User: The target is a phosphotyrosine protein phosphatase I domain-containing protein from Chloroflexota.

Target sequence: MPSVLFVCTGNLHRSPMAEYFFKDKIGQNPAWQIASAGTYTRNGLPTTPEVITVMNQYGINARNHRSQEINRILLENYNLILCLASNHKEALQAEFPDLAERIFLLSEMGGKTVDVEDPIGGPMLEFQAAAREINEYLTTGFERIVELAG

Starting minibinder sequence: MSRRVRELLIRYARAAVYYLKVVLGDDDDEDDLYEEAVEFFLEAIRRNPENLDSEFFMIVFQRFLDYRRRKRQ

Folding the sequences together gives this model.
Amino acid sequence: MPSVLFVCTGNLHRSPMAEYFFKDKIGQNPAWQIASAGTYTRNGLPTTPEVITVMNQYGINARNHRSQEINRILLENYNLILCLASNHKEALQAEFPDLAERIFLLSEMGGKTVDVEDPIGGPMLEFQAAAREINEYLTTGFERIVELAG
Amino acid sequence: MSRRVRELLIRYARAAVYYLKVVLGDDDDEDDLYEEAVEFFLEAIRRNPENLDSEFFMIVFQRFLDYRRRKRQ
């Protein structure tokens, strides 16, 4: 069963955007397991109105997102783990070295090594830039993501 | 305190007030919540003055939300 987990720190802005963009690209395909999580967060927090607004501009409804914190059981359920920033990747690889070969930076899927900045507390323009950047990485890296997730 | 650290503090304090008031139903005055968030972040910085990046601030942000929830119970 193809599976991918998107990870950032809070699971409030960046990884929910990635999750929902990727779900949209796959199109409601029940064979796929697609989720997002945070390295340090509480369960059950919704995303912010800025993310909801930006995702709506792409025709995507993210209002039902609820944050969840990573744990070993969650990570083991996914063939591919895509981190929004290098510090997430490094932290997960250090804590879960046996899972290290599943863990990549999102931008690496398209041949780059670039972090996505957290737009938290910033202006709408920064949320729009983060969404555009994430969507570009998912587009350029789509074929490799599908290969590694499955 | 560097300009980058000050900017992160302001951004995360603003976000904390949003989540407390809108999501978690904290009825305290917005300006008081903001000031309390700033004080909480400054104390965290004093205790761990190195590696003050976005991840550090997200961790302290989550701790502040938990702190306010417990205080109100």

Model: All structures and binding effects discussed here are computed predictions, not measurements.

User: The first round is R11F. In the binder's first helix, Arg11 lies against target Gly121 and Gly122 and forms a salt bridge with target Glu126. What happens?

Model: The substitution is predicted to weaken binding greatly, so the starting design remains the template, the design each round builds on. No reliable bound arrangement emerges. Phenylalanine cannot pair with a carboxylate, so losing the salt bridge is a likely cause.

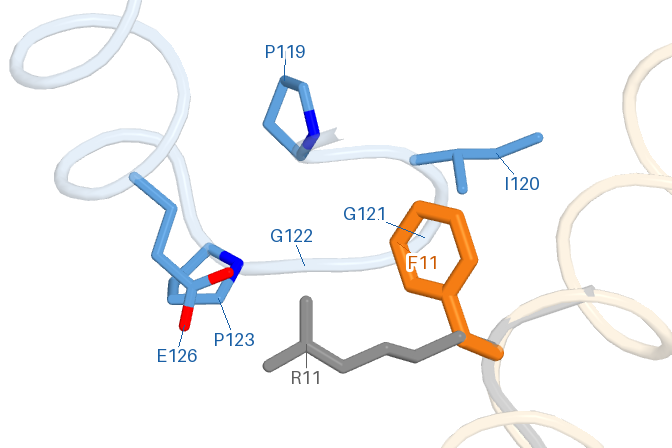
R11F laid onto the earlier design's pose, with the old side chain gray, the new one orange and target residues, including Gly121, Gly122 and Glu126, blue. Here and below, any dashes link polar atoms that lie close in one sampled model; a bond that most other predictions lack is treated as absent in the text.

User: What about E55N, in the third helix? Binder Glu55 hydrogen-bonds to target Asn87.

Model: This variant outperforms the template in silico and replaces it. Asn55 hydrogen-bonds to target Thr9 and rests against target Asn87, while binder Gln62 gains a hydrogen bond to the backbone of target Arg42. A shorter, neutral amide probably fits this polar spot more comfortably.

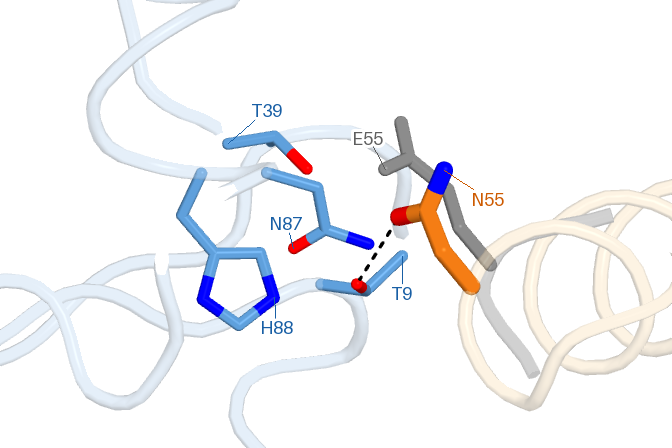
E55N with target Thr9, Thr39, Asn87 and His88.

User: In this template, Tyr12 of the first helix touches target Ile120 and hydrogen-bonds to target Asp118. How does Y12H fare?

Model: It brings a large predicted loss. The binder sits differently, and His12 finds no lasting contact. The smaller, more polar ring may be unable to cover Ile120 while reaching Asp118.

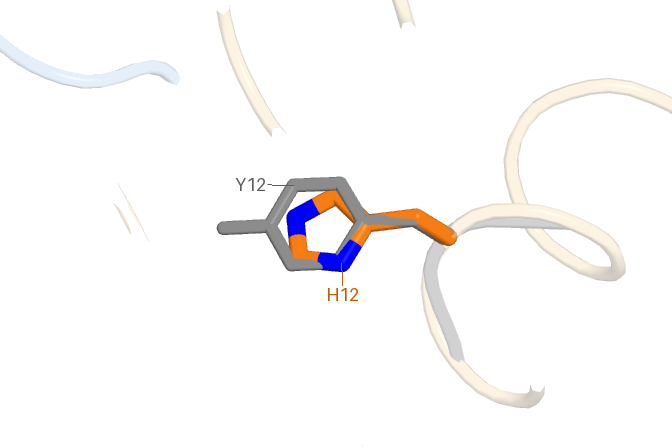
Y12H with the old binder laid onto the new pose and no target residue near enough to draw.

User: L65S changes a third-helix leucine that only grazes target Arg42 and Leu45. Does it matter?

Model: It is expected to hurt. Ser65 has no stable target contact. Binder Arg11 and Tyr18 gain hydrogen bonds, but the losses include binder Arg4's salt bridge to target Glu117 and binder Tyr19's contact with target Leu45. Leucine may support the helix and nearby packing better than serine does.

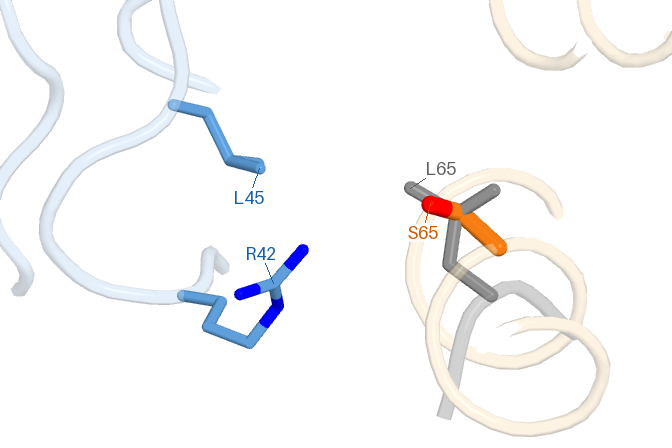
L65S beside target Arg42 and Leu45.

User: Ile59, also in the third helix, leans on target Tyr40. What does I59M do?

Model: It underperforms in silico. Met59 still meets Tyr40, but binder Asn55 loses its packing against target Asn87, and binder Met58 parts from target Leu12. Compact, branched isoleucine may seat this helix better than a longer side chain.

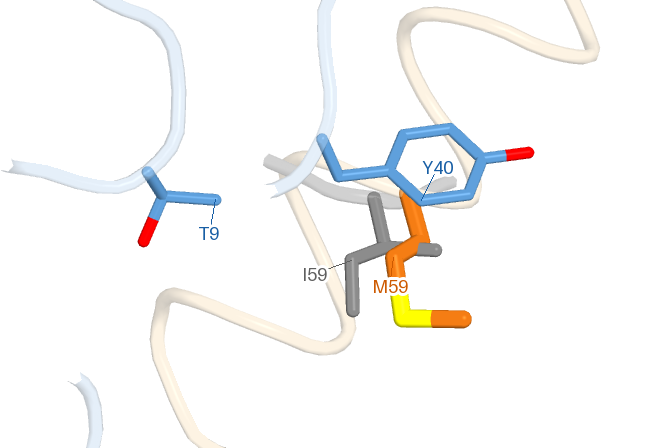
I59M with target Thr9 and Tyr40.

User: And M58F next door? Binder Met58 nestles against the target loop at Thr9, Gly10 and Leu12.

Model: Affinity is expected to fall sharply. Phe58 keeps those partners and adds target Thr41, yet binder Phe61 loses target Leu12 and binder Asn55 no longer rests on target Asn87. The rigid ring probably wedges its neighbors away where flexible methionine adapts.

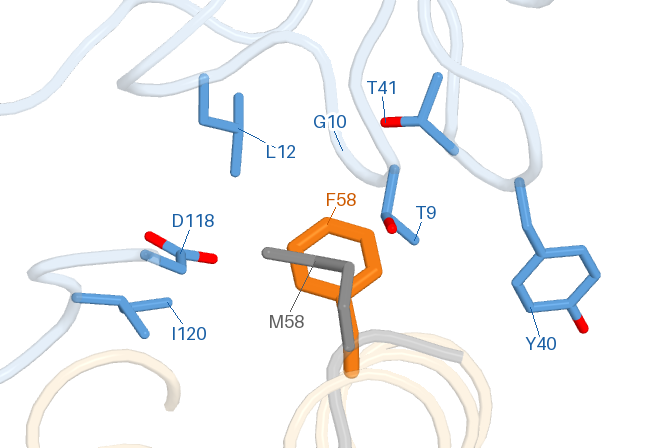
M58F among target residues including Thr9, Gly10, Leu12 and Thr41.

User: Tyr19, in the first helix, contacts target Leu12, Leu45, Pro46 and Thr48 and hydrogen-bonds to the Pro46 backbone. What comes of Y19M?

Model: The result is a predicted loss. Met19 only brushes Leu12, Leu45 and Pro46. Hydrophobicity alone seems insufficient, since methionine offers neither the broad ring nor the hydroxyl for the backbone bond.

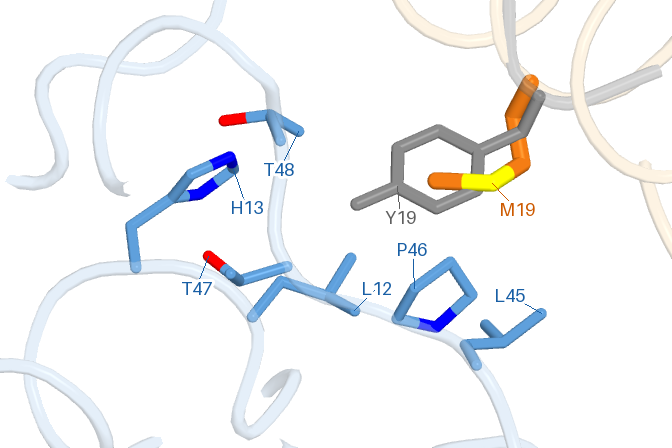
Y19M with nearby target residues including Leu12, Leu45, Pro46 and Thr48.

User: Back at binder Leu65, with its light touch on target Arg42 and Leu45, what does L65R give?

Model: It underperforms by a wide margin in silico, and the binder cannot be placed with confidence. A positive charge near Arg42 may be repelled. Together with the serine result, this suggests the position prefers a nonpolar side chain.

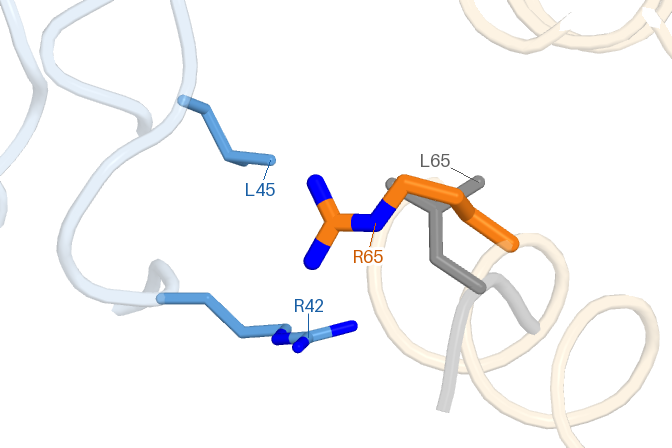
L65R near target Arg42 and Leu45.

User: I59W puts tryptophan where binder Ile59 meets target Tyr40. How does it compare?

Model: It is expected to reduce affinity. Trp59 retains Tyr40 and binder Arg11 gains contact with target Ile120, but binder Tyr12 loses its bond to target Asp118 and binder Asn55 its packing on target Asn87. The added bulk may nudge the whole binder.

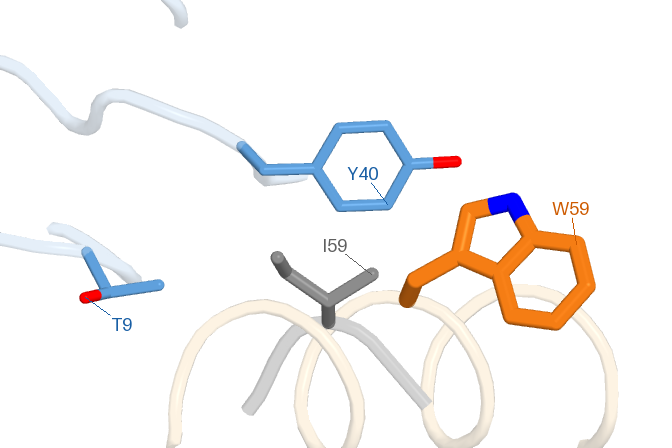
I59W alongside target Thr9 and Tyr40.

User: Ser54, in the third helix, skims target Glu117 and Asp118. What is the effect of S54T?

Model: It is predicted to weaken binding. Thr54 holds no persistent contact, binder Arg11 loses target Gly122, and binder Gln62 loses its bond to the target Arg42 backbone. The added branch may sit awkwardly in the helix, though the contacts reveal no direct cause.

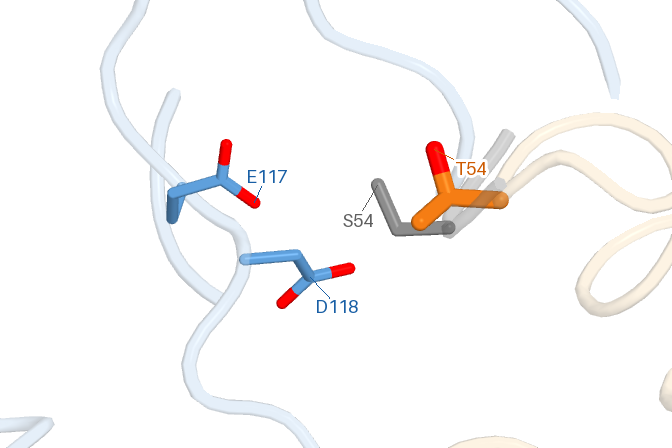
S54T with target Glu117 and Asp118.

User: How about R14V? From the first helix, Arg14 hydrogen-bonds to the backbone of target Gly121.

Model: Valine is expected to hurt here. It makes no steady contact, and binder Tyr19 loses its packing against target Pro46. Arginine's reach and hydrogen-bond donors probably help hold the target's glycine-containing loop.

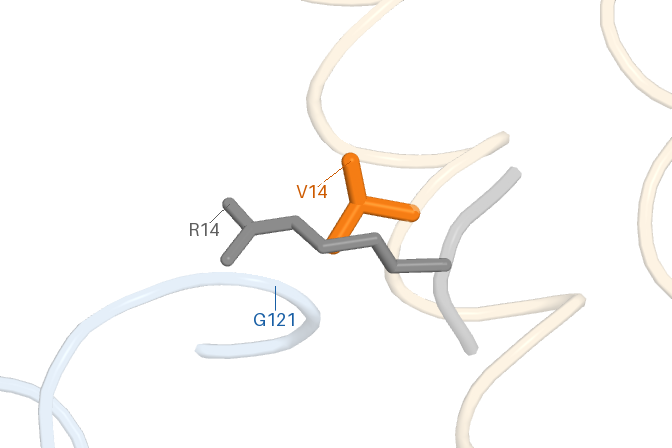
R14V with target Gly121.

User: Further along that helix, Val23 sits against target Pro46. What follows from V23P?

Model: A large predicted loss follows, with no dependable model of the complex. Proline lacks the backbone amide hydrogen that helices rely on, so it likely distorts the segment carrying binder Tyr19.

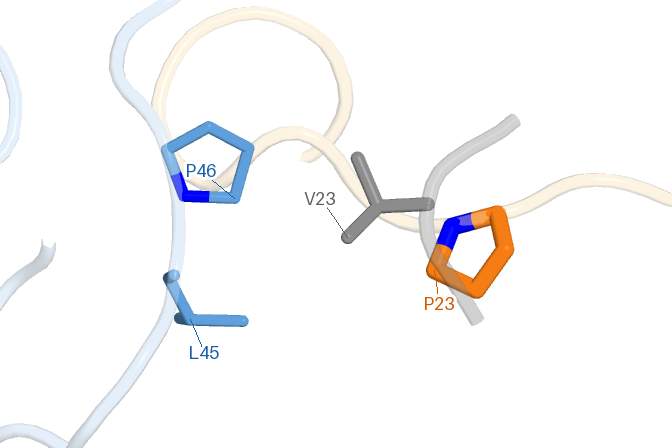
V23P laid onto the earlier design's pose, with target Leu45 and Pro46.

User: I59R places arginine at binder Ile59's contact with target Tyr40. What is predicted?

Model: It underperforms the template in silico. Arg59 stays against Tyr40, but binder Arg63 loses its hydrogen bond to that residue, and binder Asn55 again loses its packing on target Asn87. Methionine, tryptophan and arginine all disturb that packing, suggesting that isoleucine's compact shape matters.

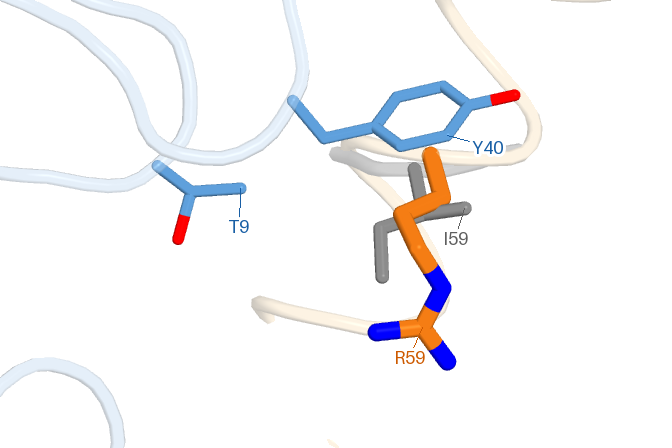
I59R next to target Thr9 and Tyr40.

User: Arg69, late in the third helix, lies close to the similarly charged target Arg42. What does R69I do?

Model: It is predicted to strengthen binding and joins E55N in the template. Ile69 lies against Arg42, probably replacing repulsion with contact along that side chain's hydrocarbon portion. Binder Arg11 gains hydrogen bonds to the backbone of target Pro119 and Ile120, and binder Tyr18 bonds to target Glu50. In exchange, binder Arg4, Arg11 and Tyr12 lose their links to target Glu117, Gly122 and Asp118, respectively.

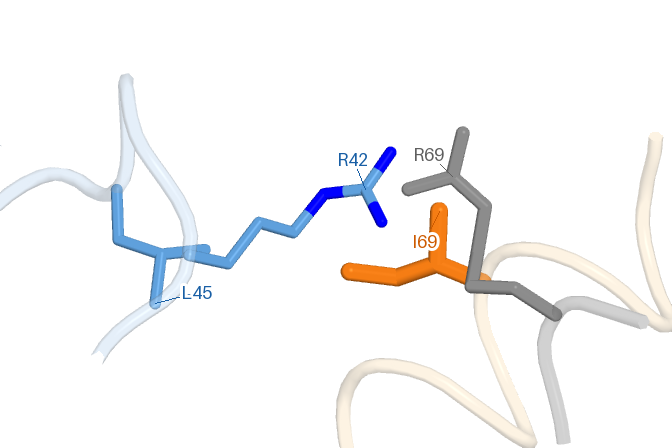
R69I with target Arg42 and Leu45.

User: Tyr18 in the first helix now touches target Pro49 and Glu50, hydrogen-bonding to the latter. And Y18E?

Model: Predicted binding is about unchanged, and the template keeps tyrosine. Glu18 gives up those contacts and brings a negative charge near Glu50, while binder Arg11 gains packing on target Ile120 and binder Tyr19 loses target Leu12. The contacts do not explain this tolerance.

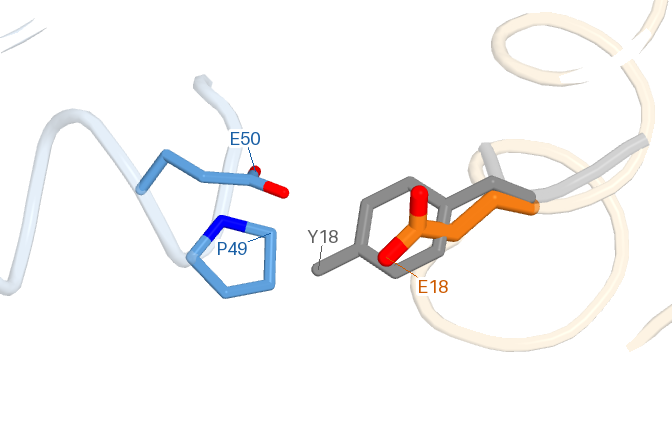
Y18E beside target Pro49 and Glu50.

User: What about S54G, with binder Ser54 now just brushing target Glu117?

Model: It performs about equally in silico, so serine stays. Gly54 has no lasting target contact. Given the threonine result, smallness may matter more here than a hydroxyl.

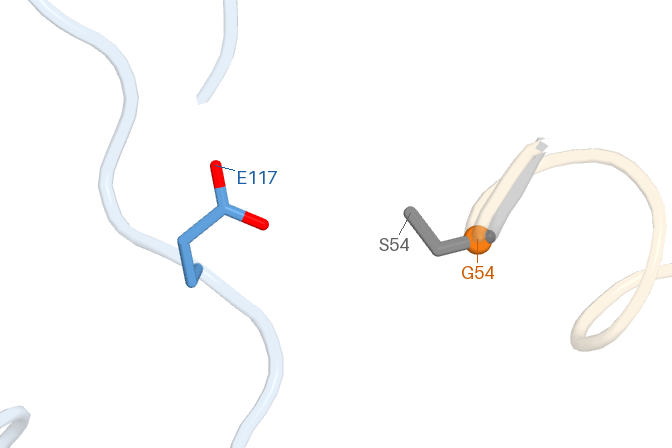
S54G with target Glu117.

User: Asp66, in the third helix, forms a salt bridge with target Arg42. How does D66V turn out?

Model: It is expected to reduce affinity greatly. Val66 scarcely reaches Arg42. Unlike the hydrophobic substitution at binder position 69, this one removes an attractive charge, which likely accounts for the difference.

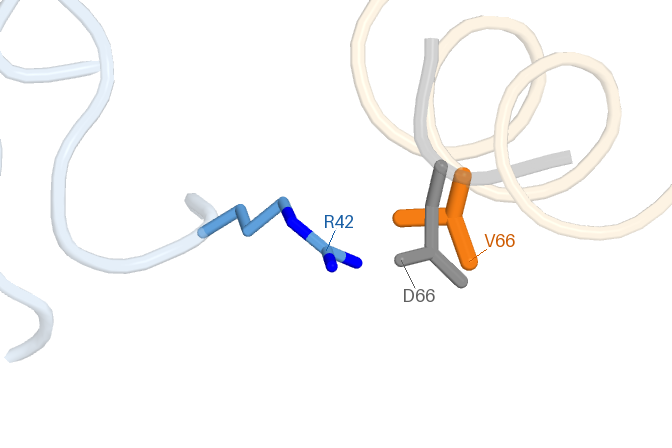
D66V with target Arg42.

User: Gln62, on the same helix, contacts target Tyr40 and Thr41 and hydrogen-bonds to Thr41 and the target Arg42 backbone. What does Q62I bring?

Model: It brings a predicted gain and enters the template. Ile62 keeps the packing against Tyr40 and Thr41 without the hydrogen bonds, and binder Met58 loses target Gly10. Those bonds may have barely repaid the cost of stripping water from glutamine, making a nonpolar side chain more favorable.

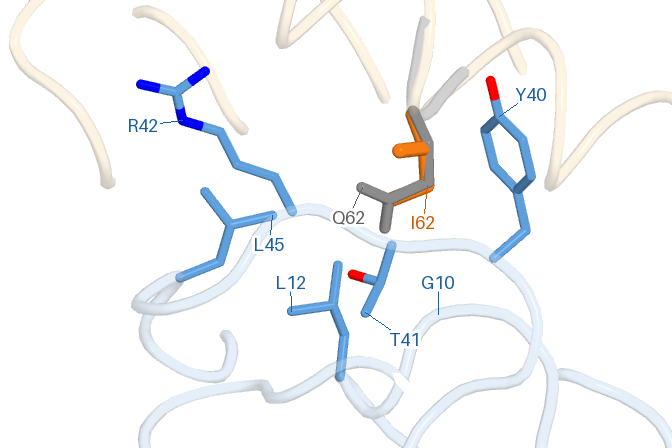
Q62I among target residues including Tyr40, Thr41 and Arg42.

User: Which design is best overall?

Model: The one carrying E55N, Q62I and R69I. It far outperforms the starting design in silico, and its interface is predicted with confidence.

Final sequence: MSRRVRELLIRYARAAVYYLKVVLGDDDDEDDLYEEAVEFFLEAIRRNPENLDSNFFMIVFIRFLDYRIRKRQ

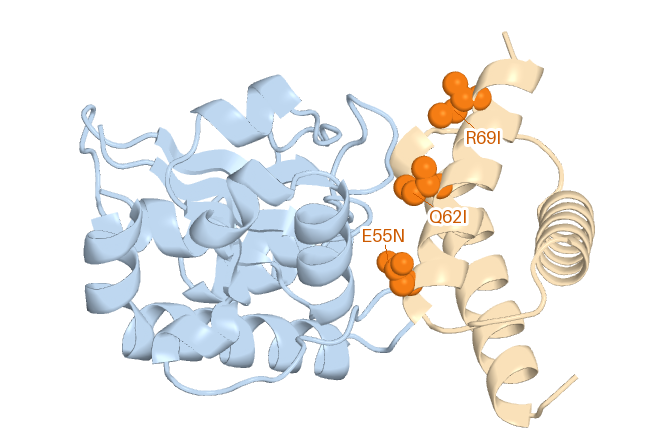
The whole final complex, with the target pale blue, the binder pale orange and side chains that differ from the start as orange spheres.

User: What does this target want from a binder?

Model: On the binder's first helix, the predictions favor arginine at 11 to pair with target Glu126 and bond to the Pro119 and Ile120 backbone, and arginine at 14 to reach the same loop. Binder Tyr12 and Ala15 cover target Ile120, while binder Tyr19 and Val23 engage the loop around target Pro46. Position 18 appears more tolerant.

On the third helix, they favor a small residue at 54, a short neutral amide at 55 between target Thr9 and Asn87, and flexible methionine at 58. Isoleucines at 59 and 62 suit target Tyr40, which binder Arg63 also engages. Around target Arg42, the preferred binder combination is Leu65, a negatively charged Asp66 and a nonpolar Ile69.

The predictions disfavor positive charge at binder positions 65 and 69, longer or bulkier side chains at 59, phenylalanine at 58 and proline at 23. They also argue against giving up the tyrosines at 12 and 19 or the salt bridges made by binder Arg11 and Asp66.